# Substitutions in a nanobody against a Nocardia transcriptional regulator

The surface that this nanobody covers lies near the N-terminus of a transcriptional regulator from Nocardia tengchongensis. It comprises a polar helical face with exposed acidic side chains, the loops on either side, and the end of another helix. All structures here are models, and computation, not experiment, decides whether a substitution strengthens, weakens or maintains binding.

Target sequence: MPSPFARRLNTLFDQWEHRQGRSLSNADFCRQLAARGHPVSKPYLSQLRYGRRANPAPVLASAMAEFFGMERDHFSHPSAPDAPDPATLATQFSTPGLRRLVATATGLSTESLDLLADIAARLRRSEDLPPDDRSAQP

Starting nanobody: QVQLVESGGGLVQPGGSLRLSCVASGFTLRNDNINWFRQAPGKEREFVAGVDVGGIYTYYADSVKGRFTVSRDDAKNTVYLQMNSLKPEDTGVYYCKRNSFYSPEPLWGQGTQVTVSS

Numbering is sequential along each chain and follows no antibody scheme. In the starting design, which is the first lead, binder N33, N35 and N99 form a hydrogen-bond network with target D14, E17 and H18, and binder K97 makes a salt bridge with E17. Framework residues F37, F47 and W108 cover the target's G21–S23 loop, while CDR3 reaches target R49 and Y50.

## Trial 1: Y59L

Y59L greatly reduces predicted binding. In the current lead, this CDR2 tyrosine rests against target H18, whereas the leucine variant cannot be placed reliably on the target. A flat aromatic ring may suit the histidine better than a shorter, branched side chain does.

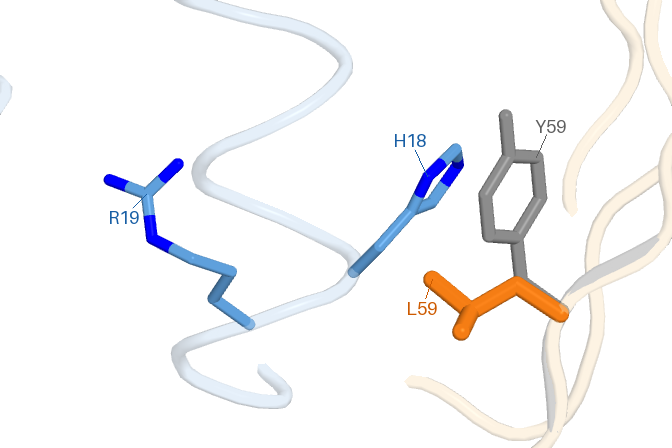
Y59L beside target H18 and R19, with the old side chain in gray, the new one in orange and target residues in blue. Throughout, dashed lines are the polar contacts of just the one model drawn; the description keeps to bonds found in a majority of the models.

## Trial 2: N33F

N33F ranks worse than the current lead. The CDR1 asparagine lies against target D14 and hydrogen-bonds to it, and no dependable pose emerges with phenylalanine. The likely cost is a bulky ring, unable to donate that bond, beside a carboxylate.

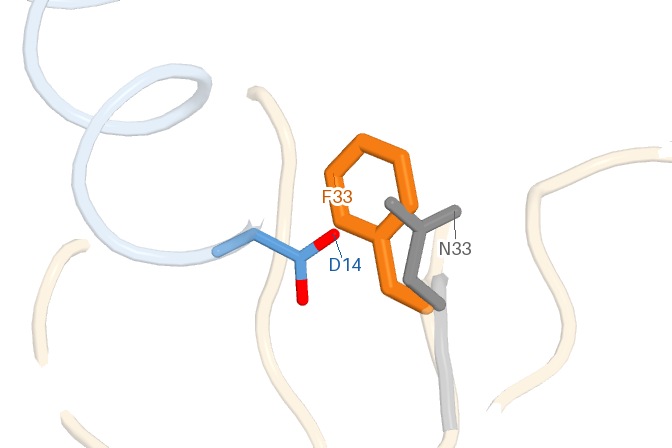
N33F and target D14, with the variant overlaid on the earlier pose.

## Trial 3: Y57R/F101L

With Y57R/F101L the modelled interface improves, and this variant becomes the current lead. In CDR3, L101 keeps the contact that phenylalanine made with target T11 and, in a shifted pose, adds a hydrogen bond from its backbone to target N10. The smaller side chain may let the loop settle closer to the helix.

In CDR2, Y57 had no consistent partner, and R57 lies near target R134, a pairing of like charges that offers no obvious benefit. Neither substitution is tested alone, so the gain belongs to the pair.

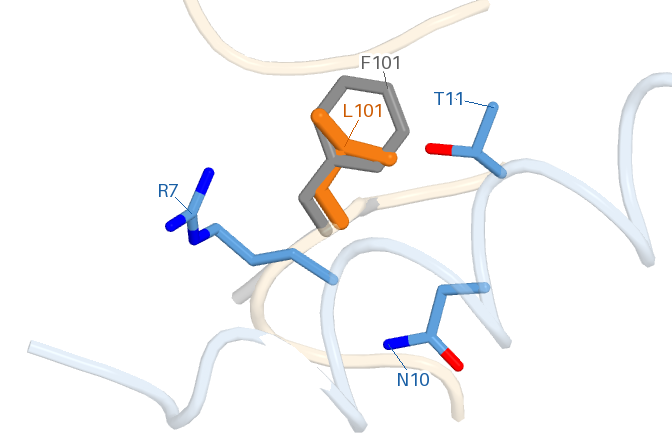
F101L with target R7, N10 and T11.

## Trial 4: P104W

The calculation favors P104W, which is carried forward with Y57R/F101L. Proline at this CDR3 position touched target N10, R49 and Y50. Tryptophan lies against N10, N26 and R49 and forms a main-chain hydrogen bond with the backbone of R49. Its broad ring may help, as may the backbone NH that proline lacks.

As the pose adjusts, binder S103 meets target Y50 and hydrogen-bonds to its backbone, while binder K97 gives up its bond to target S23.

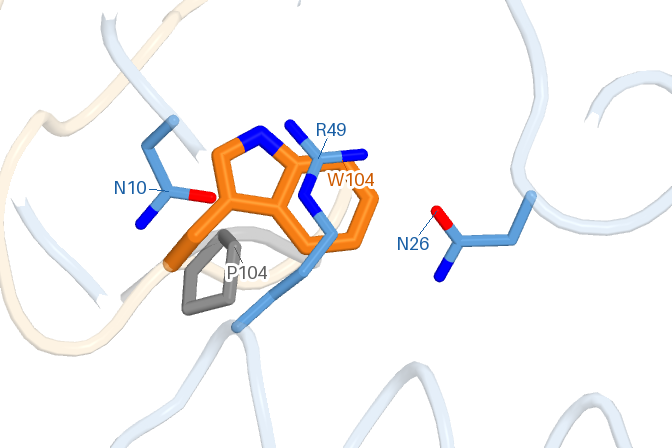
P104W among target N10, N26 and R49.

## Trial 5: N99R/Y102Q

The predicted effect of N99R/Y102Q is strongly negative. In the current lead's CDR3, N99 hydrogen-bonds to target D14 and E17, while Y102 touches target P2 and R7 and hydrogen-bonds to the latter. The variant has no trustworthy pose. Arginine complements the acidic patch in charge but may be too long for it, although the loss of the tyrosine could also be responsible.

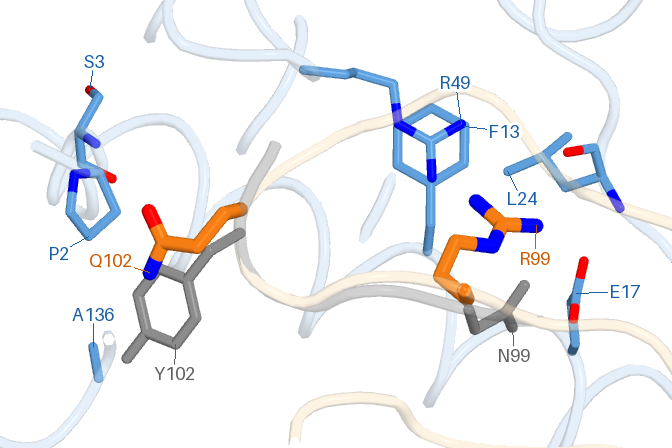
N99R/Y102Q with surrounding target residues, including P2, F13, E17 and R49.

## Trial 6: R30I/N31F

R30I/N31F reduces predicted binding. Neither original CDR1 residue engaged the target steadily. Now I30 touches target F93 and F31 touches target L89, both outside the main site.

The binder shifts, and its W104 gains target Y50 but loses N10 and the backbone bond to R49. Binder S103 also loses its bond to target Y50. The new hydrophobic contacts apparently fail to compensate for the disturbed CDR3.

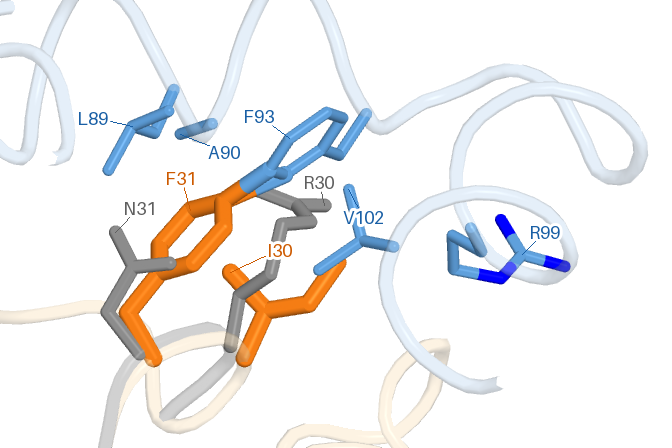
R30I/N31F near target L89, A90 and F93.

## Trial 7: S100V

S100V is disfavored by the calculation. Serine and valine at this CDR3 position both merely graze target N10, but the pose changes. Binder N99, L101 and W104 lose their close fit against target D14, T11 and N10, respectively, although binder K97 regains its bond to target S23. A branched side chain may alter the loop's shape and so displace its neighbours.

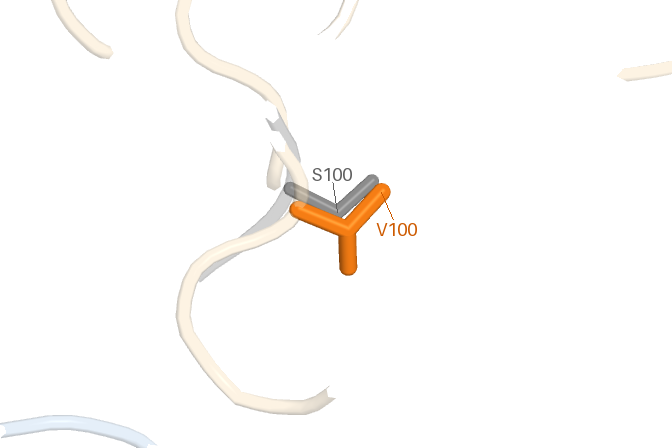
S100V, with no target residue near enough to be drawn.

## Trial 8: Y59H/Y102V

The modelled interface deteriorates with Y59H/Y102V. Binder H59 still meets target H18, and V102 still meets target P2, but the tyrosine's contact and hydrogen bond with target R7 disappear. Binder S103 and W104 also lose their bonds to the target backbone. Valine's short reach is a plausible cause, though its effect cannot be separated from that of Y59H.

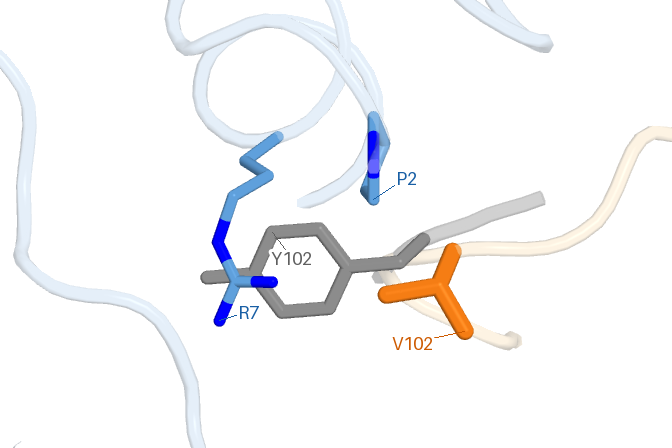
Y102V with target P2 and R7.

## Trial 9: S100T

S100T ranks far worse than the current lead. Like serine, threonine makes only glancing contact with target N10. The pose shifts and binder W104 picks up target Y50, which does not explain so large a drop. Threonine and valine both branch next to the backbone, a shape that this part of CDR3 may tolerate poorly.

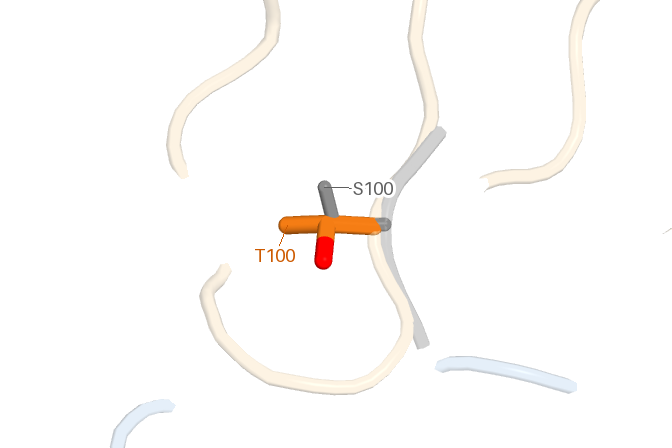
S100T, with no target residue within drawing range.

## Trial 10: V53G/Y102E

Predicted binding is sharply reduced by V53G/Y102E. Position 53 in CDR2 has no lasting target contact before or after. Binder E102 stays against target P2 and forms a salt bridge with target R7 in place of the tyrosine's packing and hydrogen bond.

Binder W104 moves from target N10 toward S46 and Y50, and both it and S103 lose their bonds to the target backbone. An exposed charge pair may be a poor exchange for the aromatic ring, or glycine may loosen CDR2.

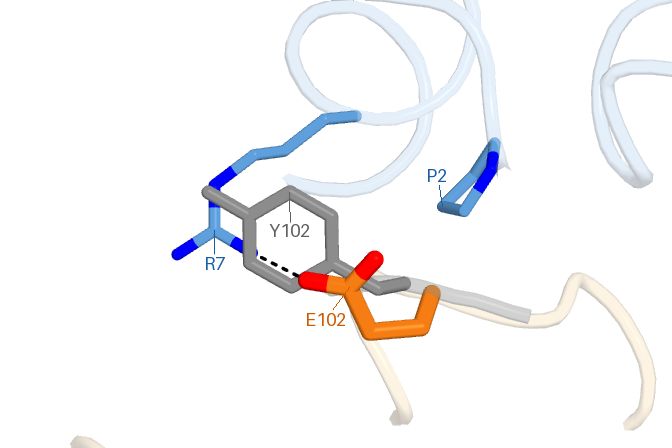
Y102E with target P2 and R7.

## Trial 11: R30P/I56V

The calculation strongly disfavors R30P/I56V. Neither position, in CDR1 and CDR2 respectively, has a steady target partner in either design, so direct contacts do not explain the result. In the altered pose, target Y50 loses its hydrogen bond with binder S103 and its contact with binder E105. An indirect effect on loop shape is possible.

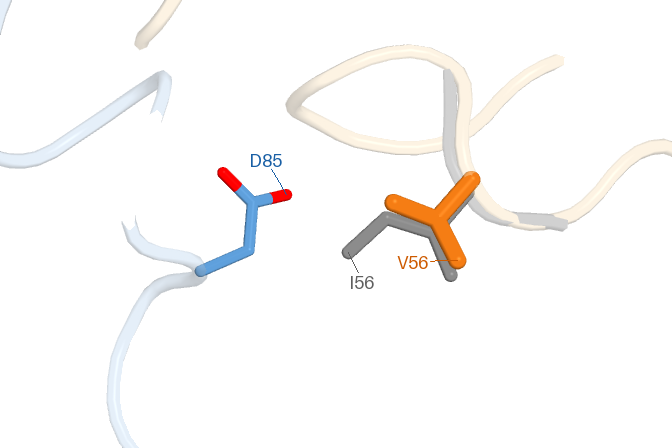
I56V near target D85.

## Trial 12: I56V/S100T

I56V/S100T has a negative predicted effect. Binder position 56 still lacks a regular contact, and position 100 still only brushes target N10. With the change in pose, binder S103 no longer rests against target Y50, while binder K97 recovers its bond to target S23. The penalty is milder than for S100T alone, for reasons the contacts leave unclear.

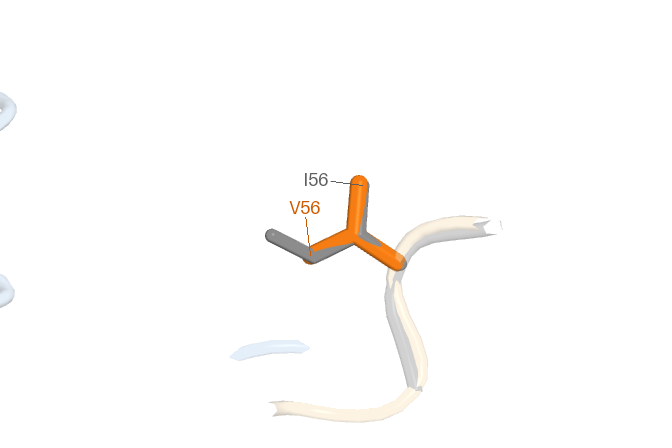
I56V, with no target residue close enough to appear.

## Trial 13: N35G

N35G makes the modelled interface deteriorate severely. The CDR1 asparagine hydrogen-bonds to target D14, E17 and H18, and without it the calculation finds no convincing placement for the binder. Glycine has no side chain to supply those bonds, so it probably leaves a gap in the middle of the polar network.

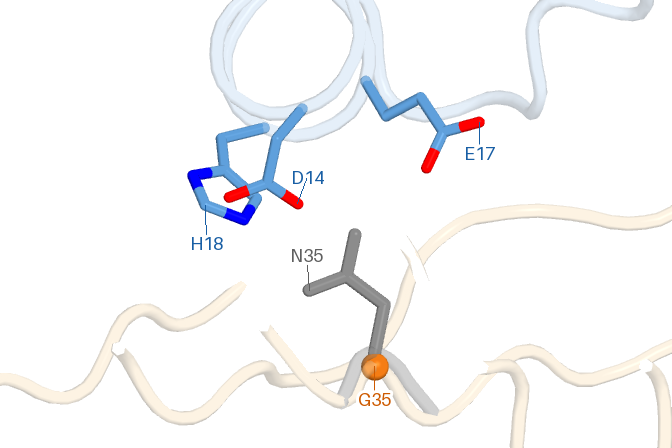
N35G facing target D14, E17 and H18, overlaid on the earlier pose.

## Trial 14: S103I

S103I ranks worse than the current lead. Isoleucine preserves this CDR3 position's contact with target Y50 but has no hydroxyl to bond to its backbone. The binder moves, bringing its L101 against target P86 and taking its W104 off target N10. A small polar side chain seems more useful here than extra hydrophobic bulk.

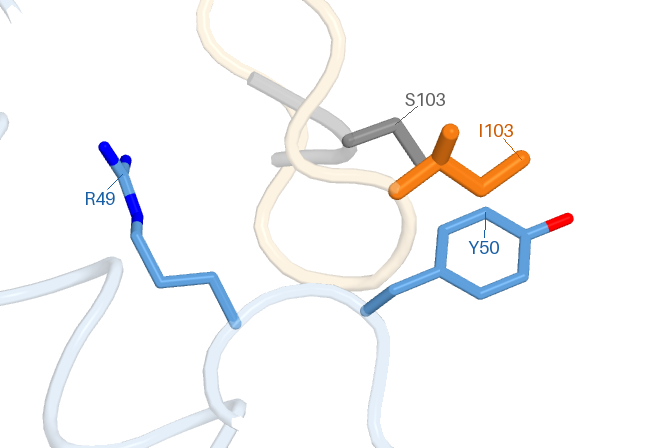
S103I beside target R49 and Y50.

## Trial 15: N99Q

Predicted binding falls steeply with N99Q. Glutamine still touches target D14 but loses the asparagine's hydrogen bonds to D14 and E17. Binder N35, L101 and S103 also lose their bonds to target E17, N10 and Y50, respectively. The amide group is the same and only a methylene is added, which suggests that the network depends on precise side-chain length.

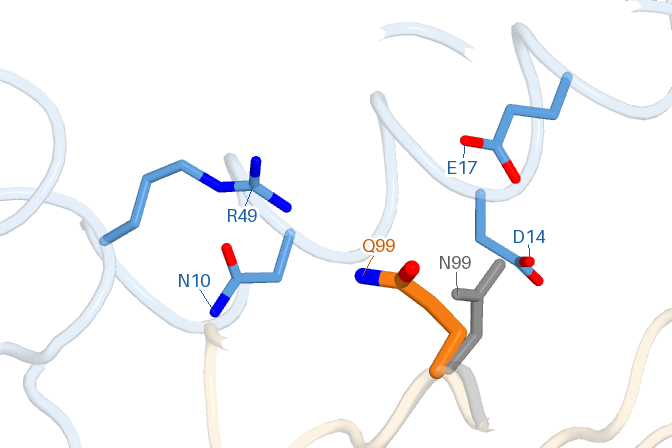
N99Q with target N10, D14, E17 and R49.

## Trial 16: L101A

L101A is disfavored by the calculation. Alanine retains the backbone hydrogen bond to target N10 but no longer reaches T11. Binder S103 separates from target Y50, and binder W104 leaves target N10 for S46 and Y50. Leucine's contact with T11 probably helps hold CDR3 in position.

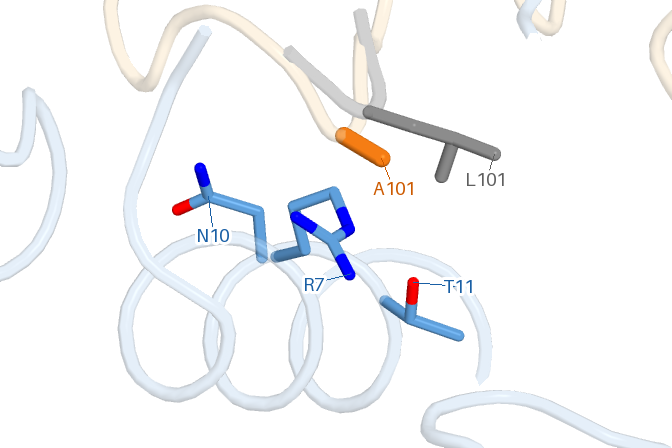
L101A with target R7, N10 and T11.

## The resulting design

The best design is the lead from trial 4, Y57R/F101L/P104W. It ranks far better than the starting nanobody, and its interface is predicted with moderate confidence.

Final sequence: QVQLVESGGGLVQPGGSLRLSCVASGFTLRNDNINWFRQAPGKEREFVAGVDVGGIRTYYADSVKGRFTVSRDDAKNTVYLQMNSLKPEDTGVYYCKRNSLYSWEPLWGQGTQVTVSS

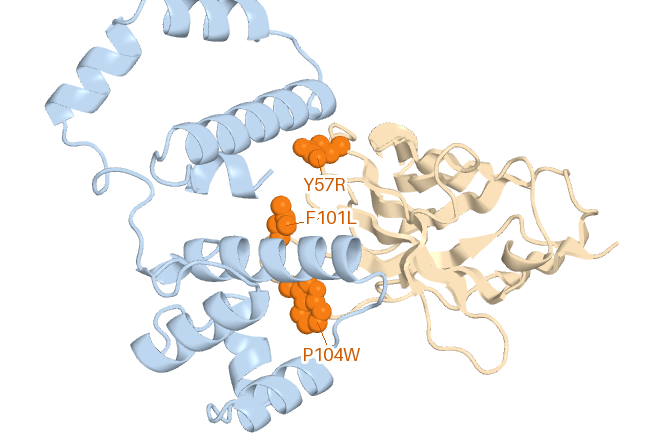
The whole final complex, with the target in pale blue, the binder in pale orange and the Y57R/F101L/P104W side chains as orange spheres.

## What this target wants from a binder

At target D14, E17 and H18, the predictions favor short, accurately placed hydrogen-bonding groups: binder N33, N35 and N99, with the aromatic Y59 alongside H18. The binder's K97 salt bridge and framework aromatics F37, F47 and W108 complete this region, though no trial tests them.

In CDR3, the predictions favor tryptophan at 104 against target N10, N26 and R49, and serine at 103 for the backbone of target Y50. At 101, leucine reaches target T11 and outranks alanine, while its advantage over phenylalanine is seen only together with Y57R. Position 100 does best with the small, unbranched serine. Tyrosine at 102 appears to suit target P2 and R7, although it is only ever replaced alongside another substitution.

The calculations argue against enlarging or removing the central asparagine side chains, placing leucine at 59, or introducing β-branched residues at 100 or 103. A new salt bridge or outlying hydrophobic contact does not ensure better predicted binding, as the variants that gain them also lose CDR3's hydrogen bonds to the backbone of target R49 and Y50 and rank worse.